A surface that mixes exposed nonpolar side chains with charged ones asks two things of a binder: it must cover the greasy groups closely, and it must leave the charges either paired or in water. That was the problem on this Hfq-related domain-containing protein from Synechococcales, whose sequence here may be a single domain of the protein. All structures and outcomes described here were computed, and none was measured.

Target sequence: MDAAGFDPTLPGFRLIQSWMREKRVLSIELVDGRRLDGRLDWQDPEYLALRRDESIDPILIARRAVITVRPLI

Starting design, a 91-residue minibinder: SLNKILKFLRKNFSKRAFEFRVKALFVSVEDFKEEVRRLKKKLSEKDLYKLMREWVKNFVSSTMPPSKKREIYLKLVSEYMKEVLEEVIGE

Computed backbone of the complex, before any changes:
């Protein structure tokens, strides 16, 4: 049962929120082996909205397809 | 107030989205309160209100996609956070 896999009371939500506030560039590893880099515009239970270019709409990444989220150094 | 926010979220979103946004709001407001408690010793009230306005924009935009509903939510959260800030300043 993965219903509790996205719970804002757990530290992951707050950490990702802090990274968005800091405008960090994040690297997102997907289950198919692809990696996408960018800033997150927003997050909700189903999606991470990754902005790779300020002049175009963000890519919606399904949370269930994500393995890791990490800031770049 | 908080009740207006809860009614709005319940009316306009699925159960899953409602629960997410309520929990996100409570956790984030507590973090904001702690930050204000730390900063009120160093910042003017004018600067604290600026901090609150920026916090509201960032919280709303980072937890809800762009929409007319998001604009309404922004107004409701702004009114609530003004009450929260004034309460913490008066401690």
């Amino acid at each position: 049962m993965d219903a509790a896999g996205f719970d804002p009371t757990l530290p992951g939500f707050r950490l990702i929120q802090s990274w968005m506030r800091e405008k960090r560039v994040l690297s997102i590893e997907l289950v198919d082996g692809r990696r996408l880099d960018g800033r997150l515009d927003w997050q909700d239970p189903e999606y991470l909205a990754l902005r790779r270019d300020e002049s175009i709409d963000p890519i919606l990444i399904a949370r269930r397809a994500v393995i890791t989220v990490r800031p770049l150094i | 107030s908080l009740n207006k926010i809860l009614k709005f979220l319940r009316k306009n979103f699925s159960k899953r989205a409602f629960e997410f946004r309520v929990k996100a709001l409570f956790v984030s407001v507590e973090d904001f309160k702690e930050e204000v408690r730390r900063l009120k010793k160093k910042l003017s009230e004018k600067d604290l209100y600026k901090l609150m306005r920026e916090w509201v924009k960032n919280f709303v935009s980072s937890t809800m996609p762009p929409s007319k509903k998001r604009e309404i939510y922004l107004k409701l959260v702004s009114e609530y956070m003004k009450e929260v800030l004034e309460e913490v300043i008066g401690e």

At the start, the binder's second helix laid Phe20 against the target's Phe6, Pro8, Phe13, Asp44 and Pro45, while Asp31, farther along that helix, formed a salt bridge with target Arg14. The binder's third helix and the following loop reached target Gln17 and Met20, in a helix, and Trp42 and Gln43, in a strand. Each variant was built on the current lead, initially this design, and compared with it. All mutations were in the binder.

Arg16→Phe was predicted to be severely damaging, and no reliable binding pose emerged. From the second helix, the arginine had rested on target Pro45, hydrogen-bonded to its backbone and paired with target Glu46, though it also lay near the like charge of target Arg64. A phenyl ring can supply neither the hydrogen bond nor the salt bridge, and may have suited this polar edge poorly.

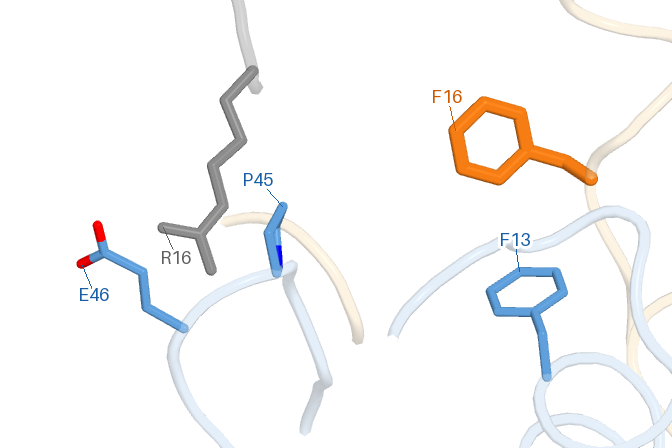
Arg16→Phe overlaid on the earlier pose near target Phe13, Pro45 and Glu46, with the old side chain gray, the new one orange and target residues blue. Here and below, any dashes link polar atoms that lie close in one sampled model; the text goes by what most predictions agree on, which may be fewer bonds.

The calculation strongly disfavored Phe20→Arg, and it could not place the binder with confidence. The phenylalanine had occupied a largely nonpolar patch framed by target Phe6, Pro8, Phe13 and Pro45. A charged group probably paid too much for leaving water there, even with target Asp44 nearby.

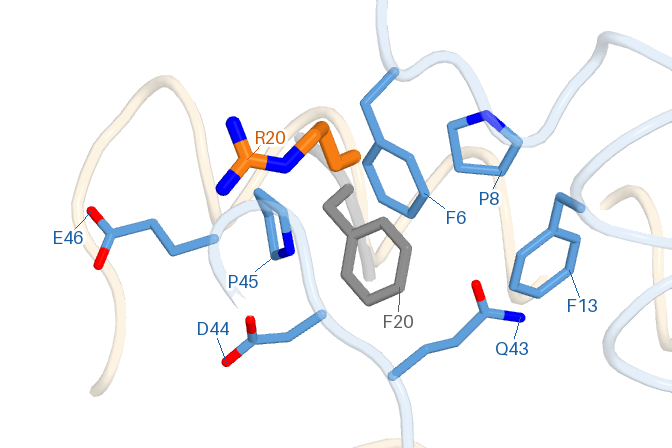
Phe20→Arg overlaid on the earlier pose, with target Phe6, Pro8, Phe13, Asp44 and Pro45.

Together, Arg16→His, Ala24→Pro and Ser28→Phe had a large negative predicted effect and left the pose uncertain. Binder Ala24 had sat against target Pro8 and Phe13, whereas Ser28 only grazed that phenylalanine. Proline lacks the backbone NH that a helix needs, making it a plausible culprit, but the arginine's contacts were also at stake and the causes could not be separated.

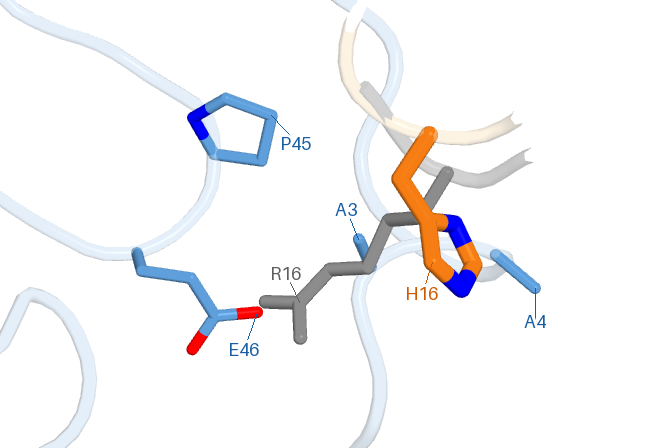
Arg16→His near target Ala3, Ala4, Pro45 and Glu46.

Ala24→Lys alone was also predicted to be very harmful, again without a dependable pose. The alanine's methyl group had fitted against target Pro8 and Phe13, and a long, charged side chain was presumably hard to accommodate between the binder helix and those rings.

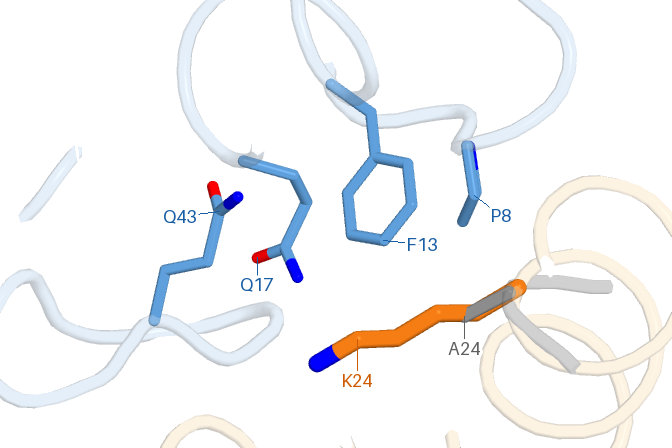
Ala24→Lys overlaid on the earlier pose, with target Pro8, Phe13, Gln17 and Gln43.

The combination of Val27→Met, Ser28→Met and Ser62→His was predicted to be tolerated, with essentially no change. Binder Met27 kept the valine's contacts with target Thr9 and Arg14 and added Pro8 and Phe13, while Met28 found no lasting partner. In the third helix, His62 gave up the serine's hydrogen bond to target Gln17 but lay against target Met20 and Arg21, preserving the backbone hydrogen bond with Gln43. Binder Arg16 lost target Pro45, and binder Ala24 lost target Phe13. Gains and losses may have cancelled, and the starting design remained the current lead.

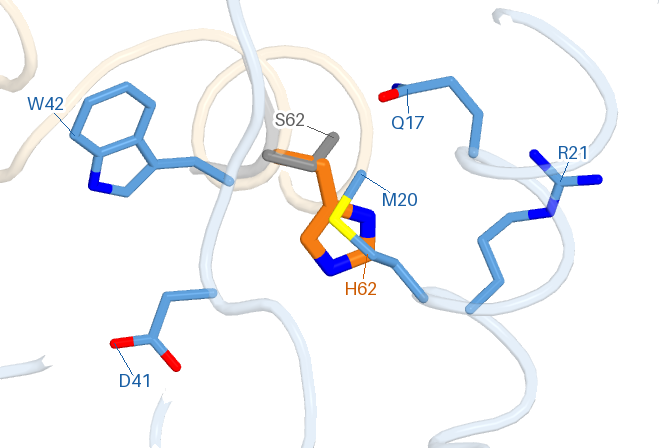
Ser62→His beside target Gln17, Met20, Arg21, Asp41 and Trp42.

Phe20→Gly, Ser61→Lys and Ser62→Asn were heavily disfavored as a set, and the model settled on no trustworthy pose. Glycine removed the ring that had covered the target's nonpolar patch, and it also tends to weaken helices. That seemed the likeliest cause, although binder Ser61 had been at the margin of target Asp41 and Trp42, and binder Ser62 had hydrogen-bonded to target Gln17.

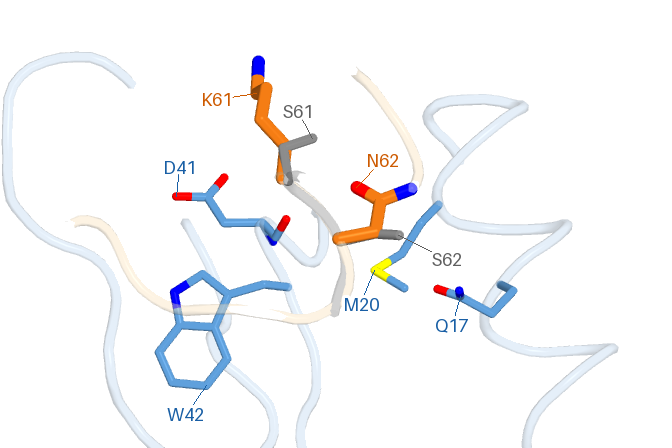
Ser62→Asn and Ser61→Lys near target Gln17, Met20, Asp41 and Trp42.

Arg21→Tyr, Ser28→Asn and Asn58→Phe were jointly predicted to be advantageous. All three original side chains had made only glancing contact. Now binder Tyr21 rested on target Pro45, binder Asn28 hydrogen-bonded to target Gln17, and binder Phe58, in the third helix, covered target Gln17, Met20 and Arg21. An aromatic face can suit such long side chains because it lies along their carbon stems while their tips stay exposed.

Elsewhere, binder Lys23 gained a salt bridge with target Asp7, and the binder's loop added contacts from Pro65 to target Asp44 and from Pro66 to target Trp42. Binder Arg16 let go of target Pro45, and binder Ala24 of target Phe13. This variant could not apportion the credit, but it became the current lead, carrying all three mutations forward.

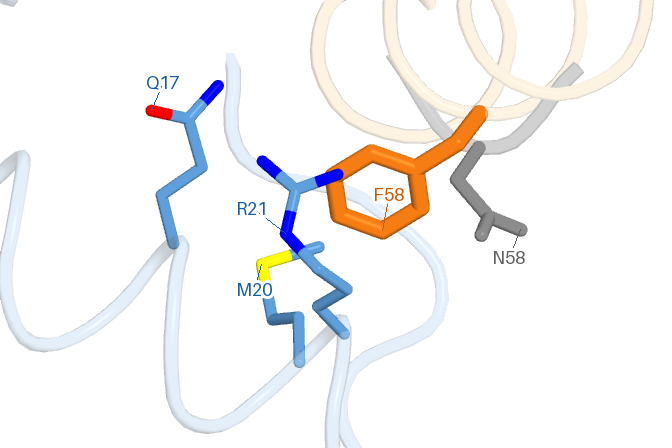
Asn58→Phe with target Gln17, Met20 and Arg21.

For Ala24→Trp, Asp31→Ala and Phe58→Met, the predicted effect was strongly negative. Binder Trp24 reached beyond target Pro8 to Phe13 and Gln17, but Ala31 could not keep the salt bridge with target Arg14, and Met58 touched only target Arg21. Binder Phe20, Tyr21 and Lys23 each lost contact too, suggesting that the bulky tryptophan disturbed the seating of their helix. A restored hydrogen bond from binder Ser62 to target Gln17 did not make up the difference.

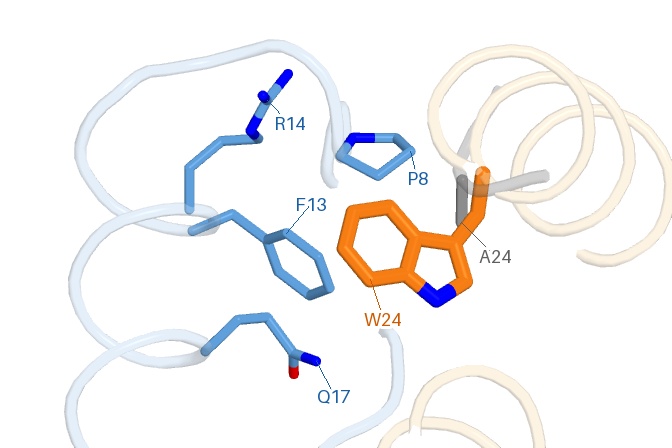
Ala24→Trp among target Pro8, Phe13, Arg14 and Gln17.

Pro66→Leu was predicted to be highly damaging, leaving the binder without a well-defined placement. The proline had lain against target Trp42. Leucine is also nonpolar, so the loss more likely concerned proline's compact ring or its restraint on the binder's loop.

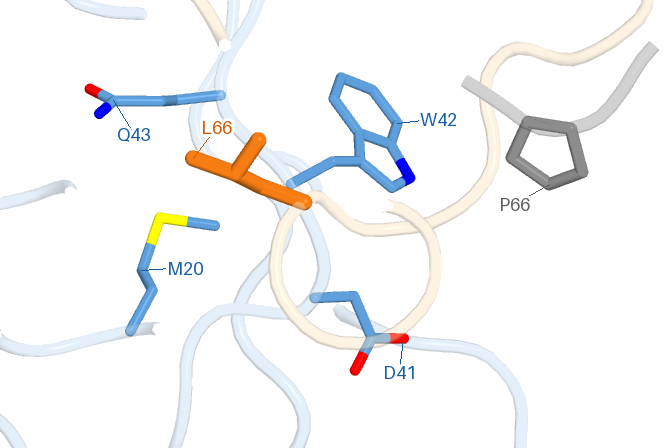
Pro66→Leu overlaid on the earlier pose, with target Met20, Asp41, Trp42 and Gln43.

The variant carrying Tyr21→Met, Phe58→His and Ser62→Glu was sharply disfavored by the calculation. Binder Met21 and His58 held none of the contacts of the rings they replaced, and the binder's loop lost contacts with target Trp42 and Asp44. Binder Glu62 did hydrogen-bond to target Gln17 and form a salt bridge with target Arg21, which also gained a hydrogen bond from binder Asn28. These exposed polar interactions, which compete with water, apparently could not replace the lost packing.

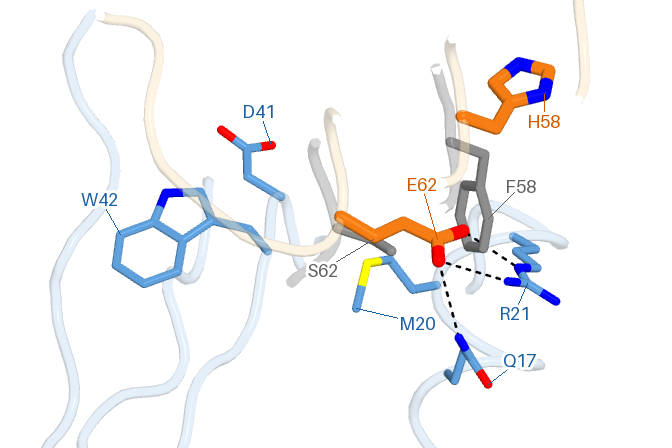
Ser62→Glu and Phe58→His near target Gln17, Met20, Arg21, Asp41 and Trp42.

On its own, Phe58→Gln was predicted to be harmful. The glutamine still reached target Arg21 but no longer covered target Gln17 or Met20. A narrower, polar side chain seemed a poor substitute for the broad face of the ring.

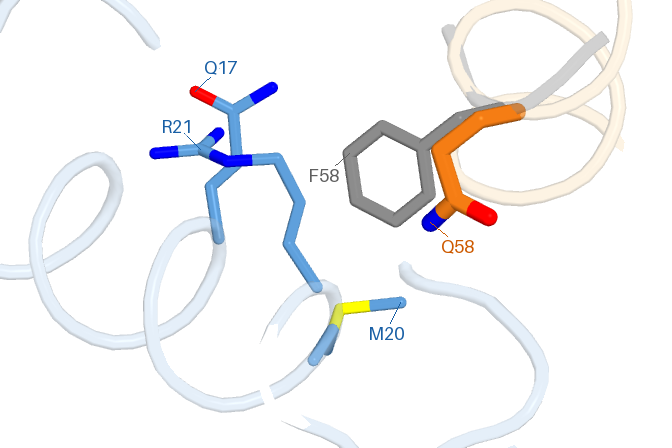
Phe58→Gln beside target Gln17, Met20 and Arg21.

Phe58→Gly had a large negative predicted effect. Binder position 58 lost all steady contact, and binder Asn28 lost its hydrogen bond to target Gln17, although Ser62 picked up that residue and target Met20. Glycine may also have loosened the helix. Together with the glutamine result, this suggested that the more of the target's helix was left uncovered here, the greater the cost.

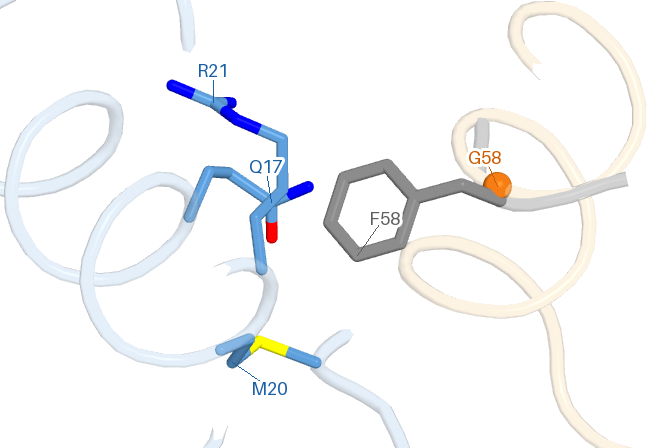
Phe58→Gly with target Gln17, Met20 and Arg21.

Pro66→Trp was disfavored by the calculation. Despite its size, the new ring made no persistent contact with the target, whereas the proline had packed against target Trp42. As with leucine, a larger hydrophobic group appeared unable to reproduce the proline's fit.

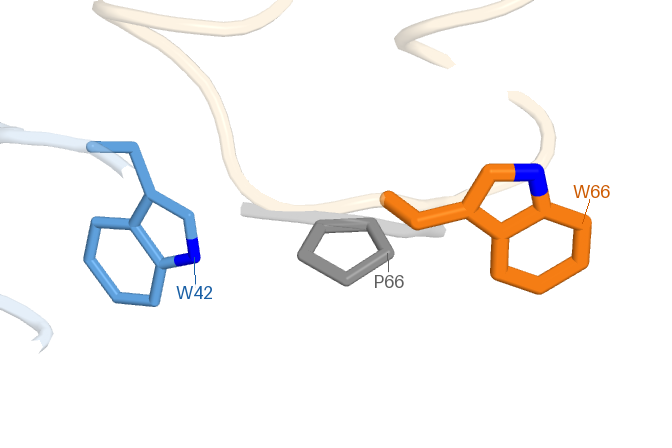
Pro66→Trp near target Trp42.

Next door, Pro65→Met was predicted to be very damaging, and no convincing pose was found. The proline had contacted target Trp42 and Asp44. A flexible methionine probably sacrificed both that close fit and the stiffness that positioned the binder's loop over the target's strand.

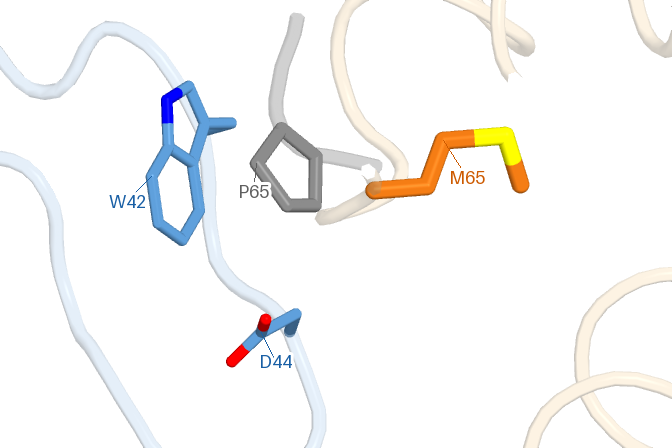
Pro65→Met overlaid on the earlier pose, with target Trp42 and Asp44.

Phe20→Trp, Tyr21→Phe and Val27→Thr together had a strongly negative predicted effect. The pose shifted, with binder Trp20 lying on target Asp2, Ala3, Phe6 and Pro8, away from Phe13, Asp44 and Pro45. Binder Phe21 and Thr27 made no steady contact, and binder Lys23 traded target Asp7, Pro8 and Thr9 for a backbone hydrogen bond to Arg14. With the whole interface rearranged, no single mutation could be blamed.

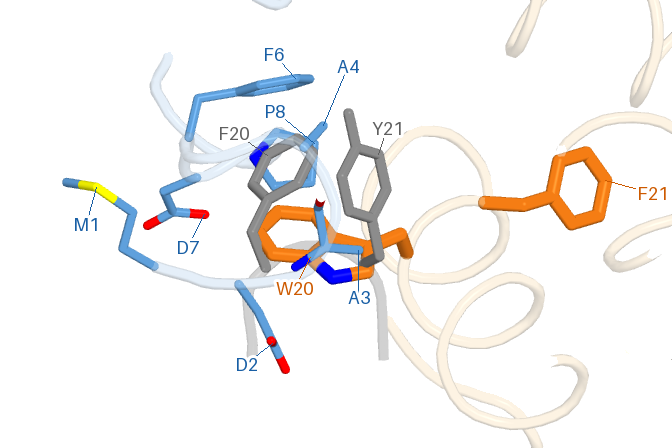
Phe20→Trp and Tyr21→Phe, with the old binder overlaid on the new pose, near target Asp2, Ala3, Phe6 and Pro8.

Phe20→Trp by itself was predicted to be helpful. The indole kept the packing on target Pro8, Phe13, Asp44 and Pro45 and hydrogen-bonded to the backbone of target Phe6. Tryptophan offers a broad nonpolar face together with an NH donor, which likely suited a patch bordered by exposed backbone. Binder Ser62 gained contact with target Met20, while binder Phe58 lost target Gln17.

This variant became the current lead. It also implied that the preceding loss arose from the mutations at binder positions 21 or 27, alone or in combination with the tryptophan.

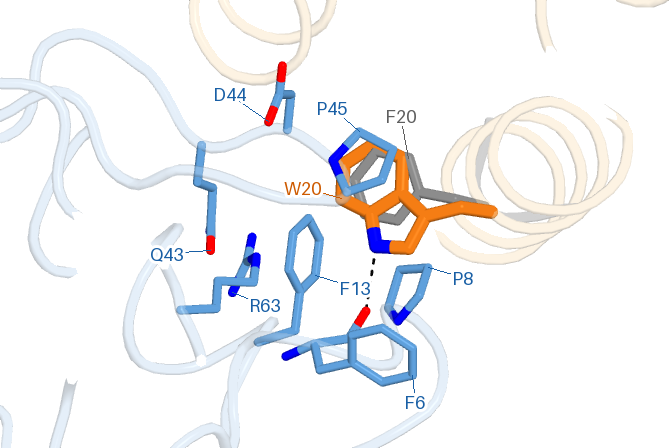
Phe20→Trp among target Phe6, Pro8, Phe13, Asp44 and Pro45.

The calculation disfavored Trp20→Ile. Isoleucine touched target Phe6, Pro8 and Pro45, but lost Phe13, Asp44 and the backbone hydrogen bond. Hydrophobicity alone seemed insufficient, since spanning this patch apparently took a large, flat side chain.

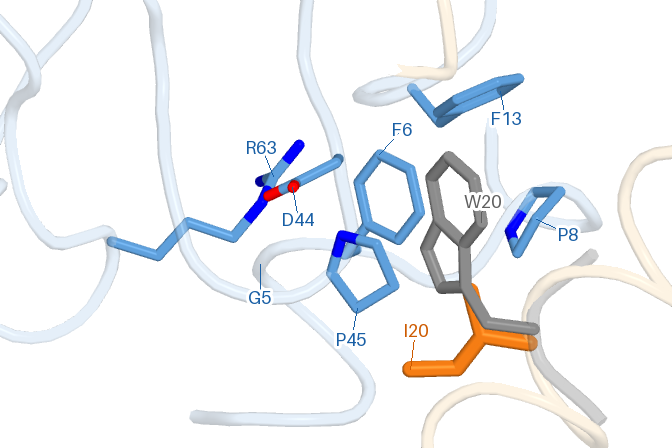
Trp20→Ile with target Phe6, Pro8, Phe13, Asp44 and Pro45.

Met64→His, in the binder's loop, was predicted to be harmful. The methionine had only brushed target Trp42, and the histidine was similarly distant from target Trp42 and Gln43. The contacts did not explain the result.

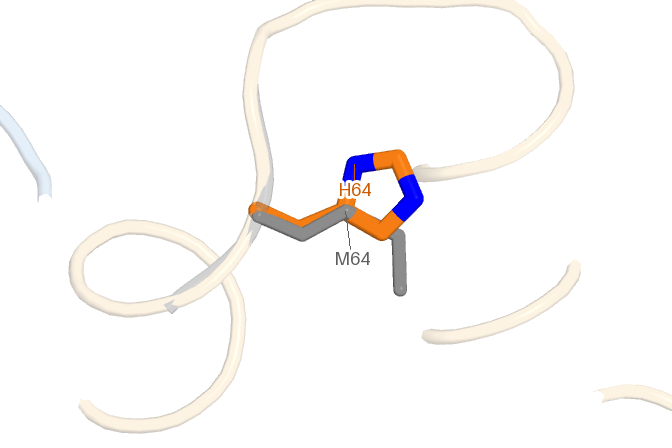
Met64→His, with no target residue close enough to be drawn.

Arg16→Glu was predicted to be harmless, making no appreciable difference, and was not carried forward. Neither side chain held a steady target contact in this background. The contrast with Arg16→Phe may reflect either glutamate's polarity or the changed interface, since the arginine had been engaged only before the lead changed.

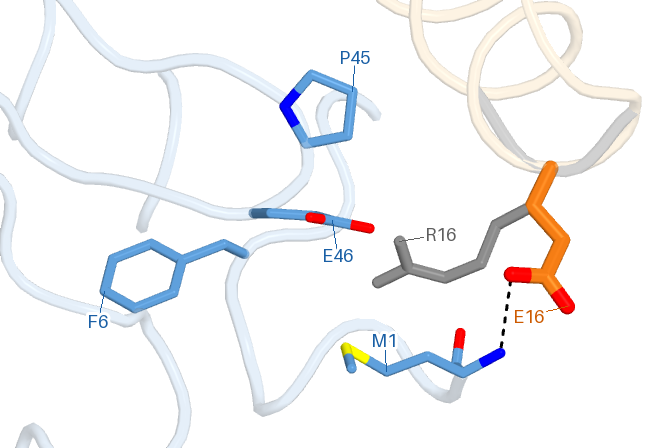
Arg16→Glu near target Met1, Phe6, Pro45 and Glu46.

The best design overall carried Phe20→Trp, Arg21→Tyr, Ser28→Asn and Asn58→Phe. The calculation strongly favored it over the start and modelled its interface with confidence.

Final design: SLNKILKFLRKNFSKRAFEWYVKALFVNVEDFKEEVRRLKKKLSEKDLYKLMREWVKFFVSSTMPPSKKREIYLKLVSEYMKEVLEEVIGE

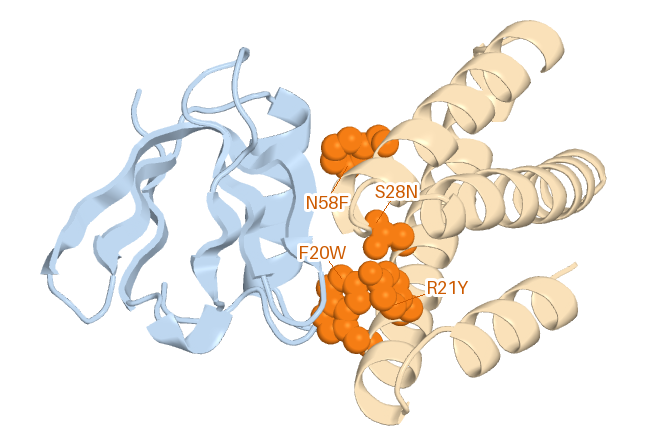
The whole final complex, with the target pale blue, the binder pale orange and side chains that differ from the start as orange spheres.

For this target, the predictions favored nonpolar cover in three places. The patch around target Pro8, Phe13 and Pro45 called for a large aromatic at binder position 20, preferably tryptophan with its hydrogen bond to the backbone of target Phe6. Target Met20 and Arg21 were best covered by phenylalanine at binder position 58. Target Trp42 and Asp44 were met by the loop prolines at binder positions 65 and 66, and every replacement tried for them was disfavored.

The favored design supported these with binder Tyr21 on target Pro45, a small Ala24 against target Pro8, and Val27 against target Thr9 and Arg14. Its polar links joined binder Asn28 to target Gln17, binder Asp31 to target Arg14, and the backbone of binder Ser62 to that of target Gln43. Most of these were varied only in groups, so their individual value remained less certain.

The predictions argued against charge or a smaller side chain at binder position 20, lysine and probably other bulky residues at 24, polar or very small residues at 58, and histidine at 64. They also gave no support to trading aromatic packing for exposed polar contacts. Once the rest of the interface was established, binder position 16 accepted either charge.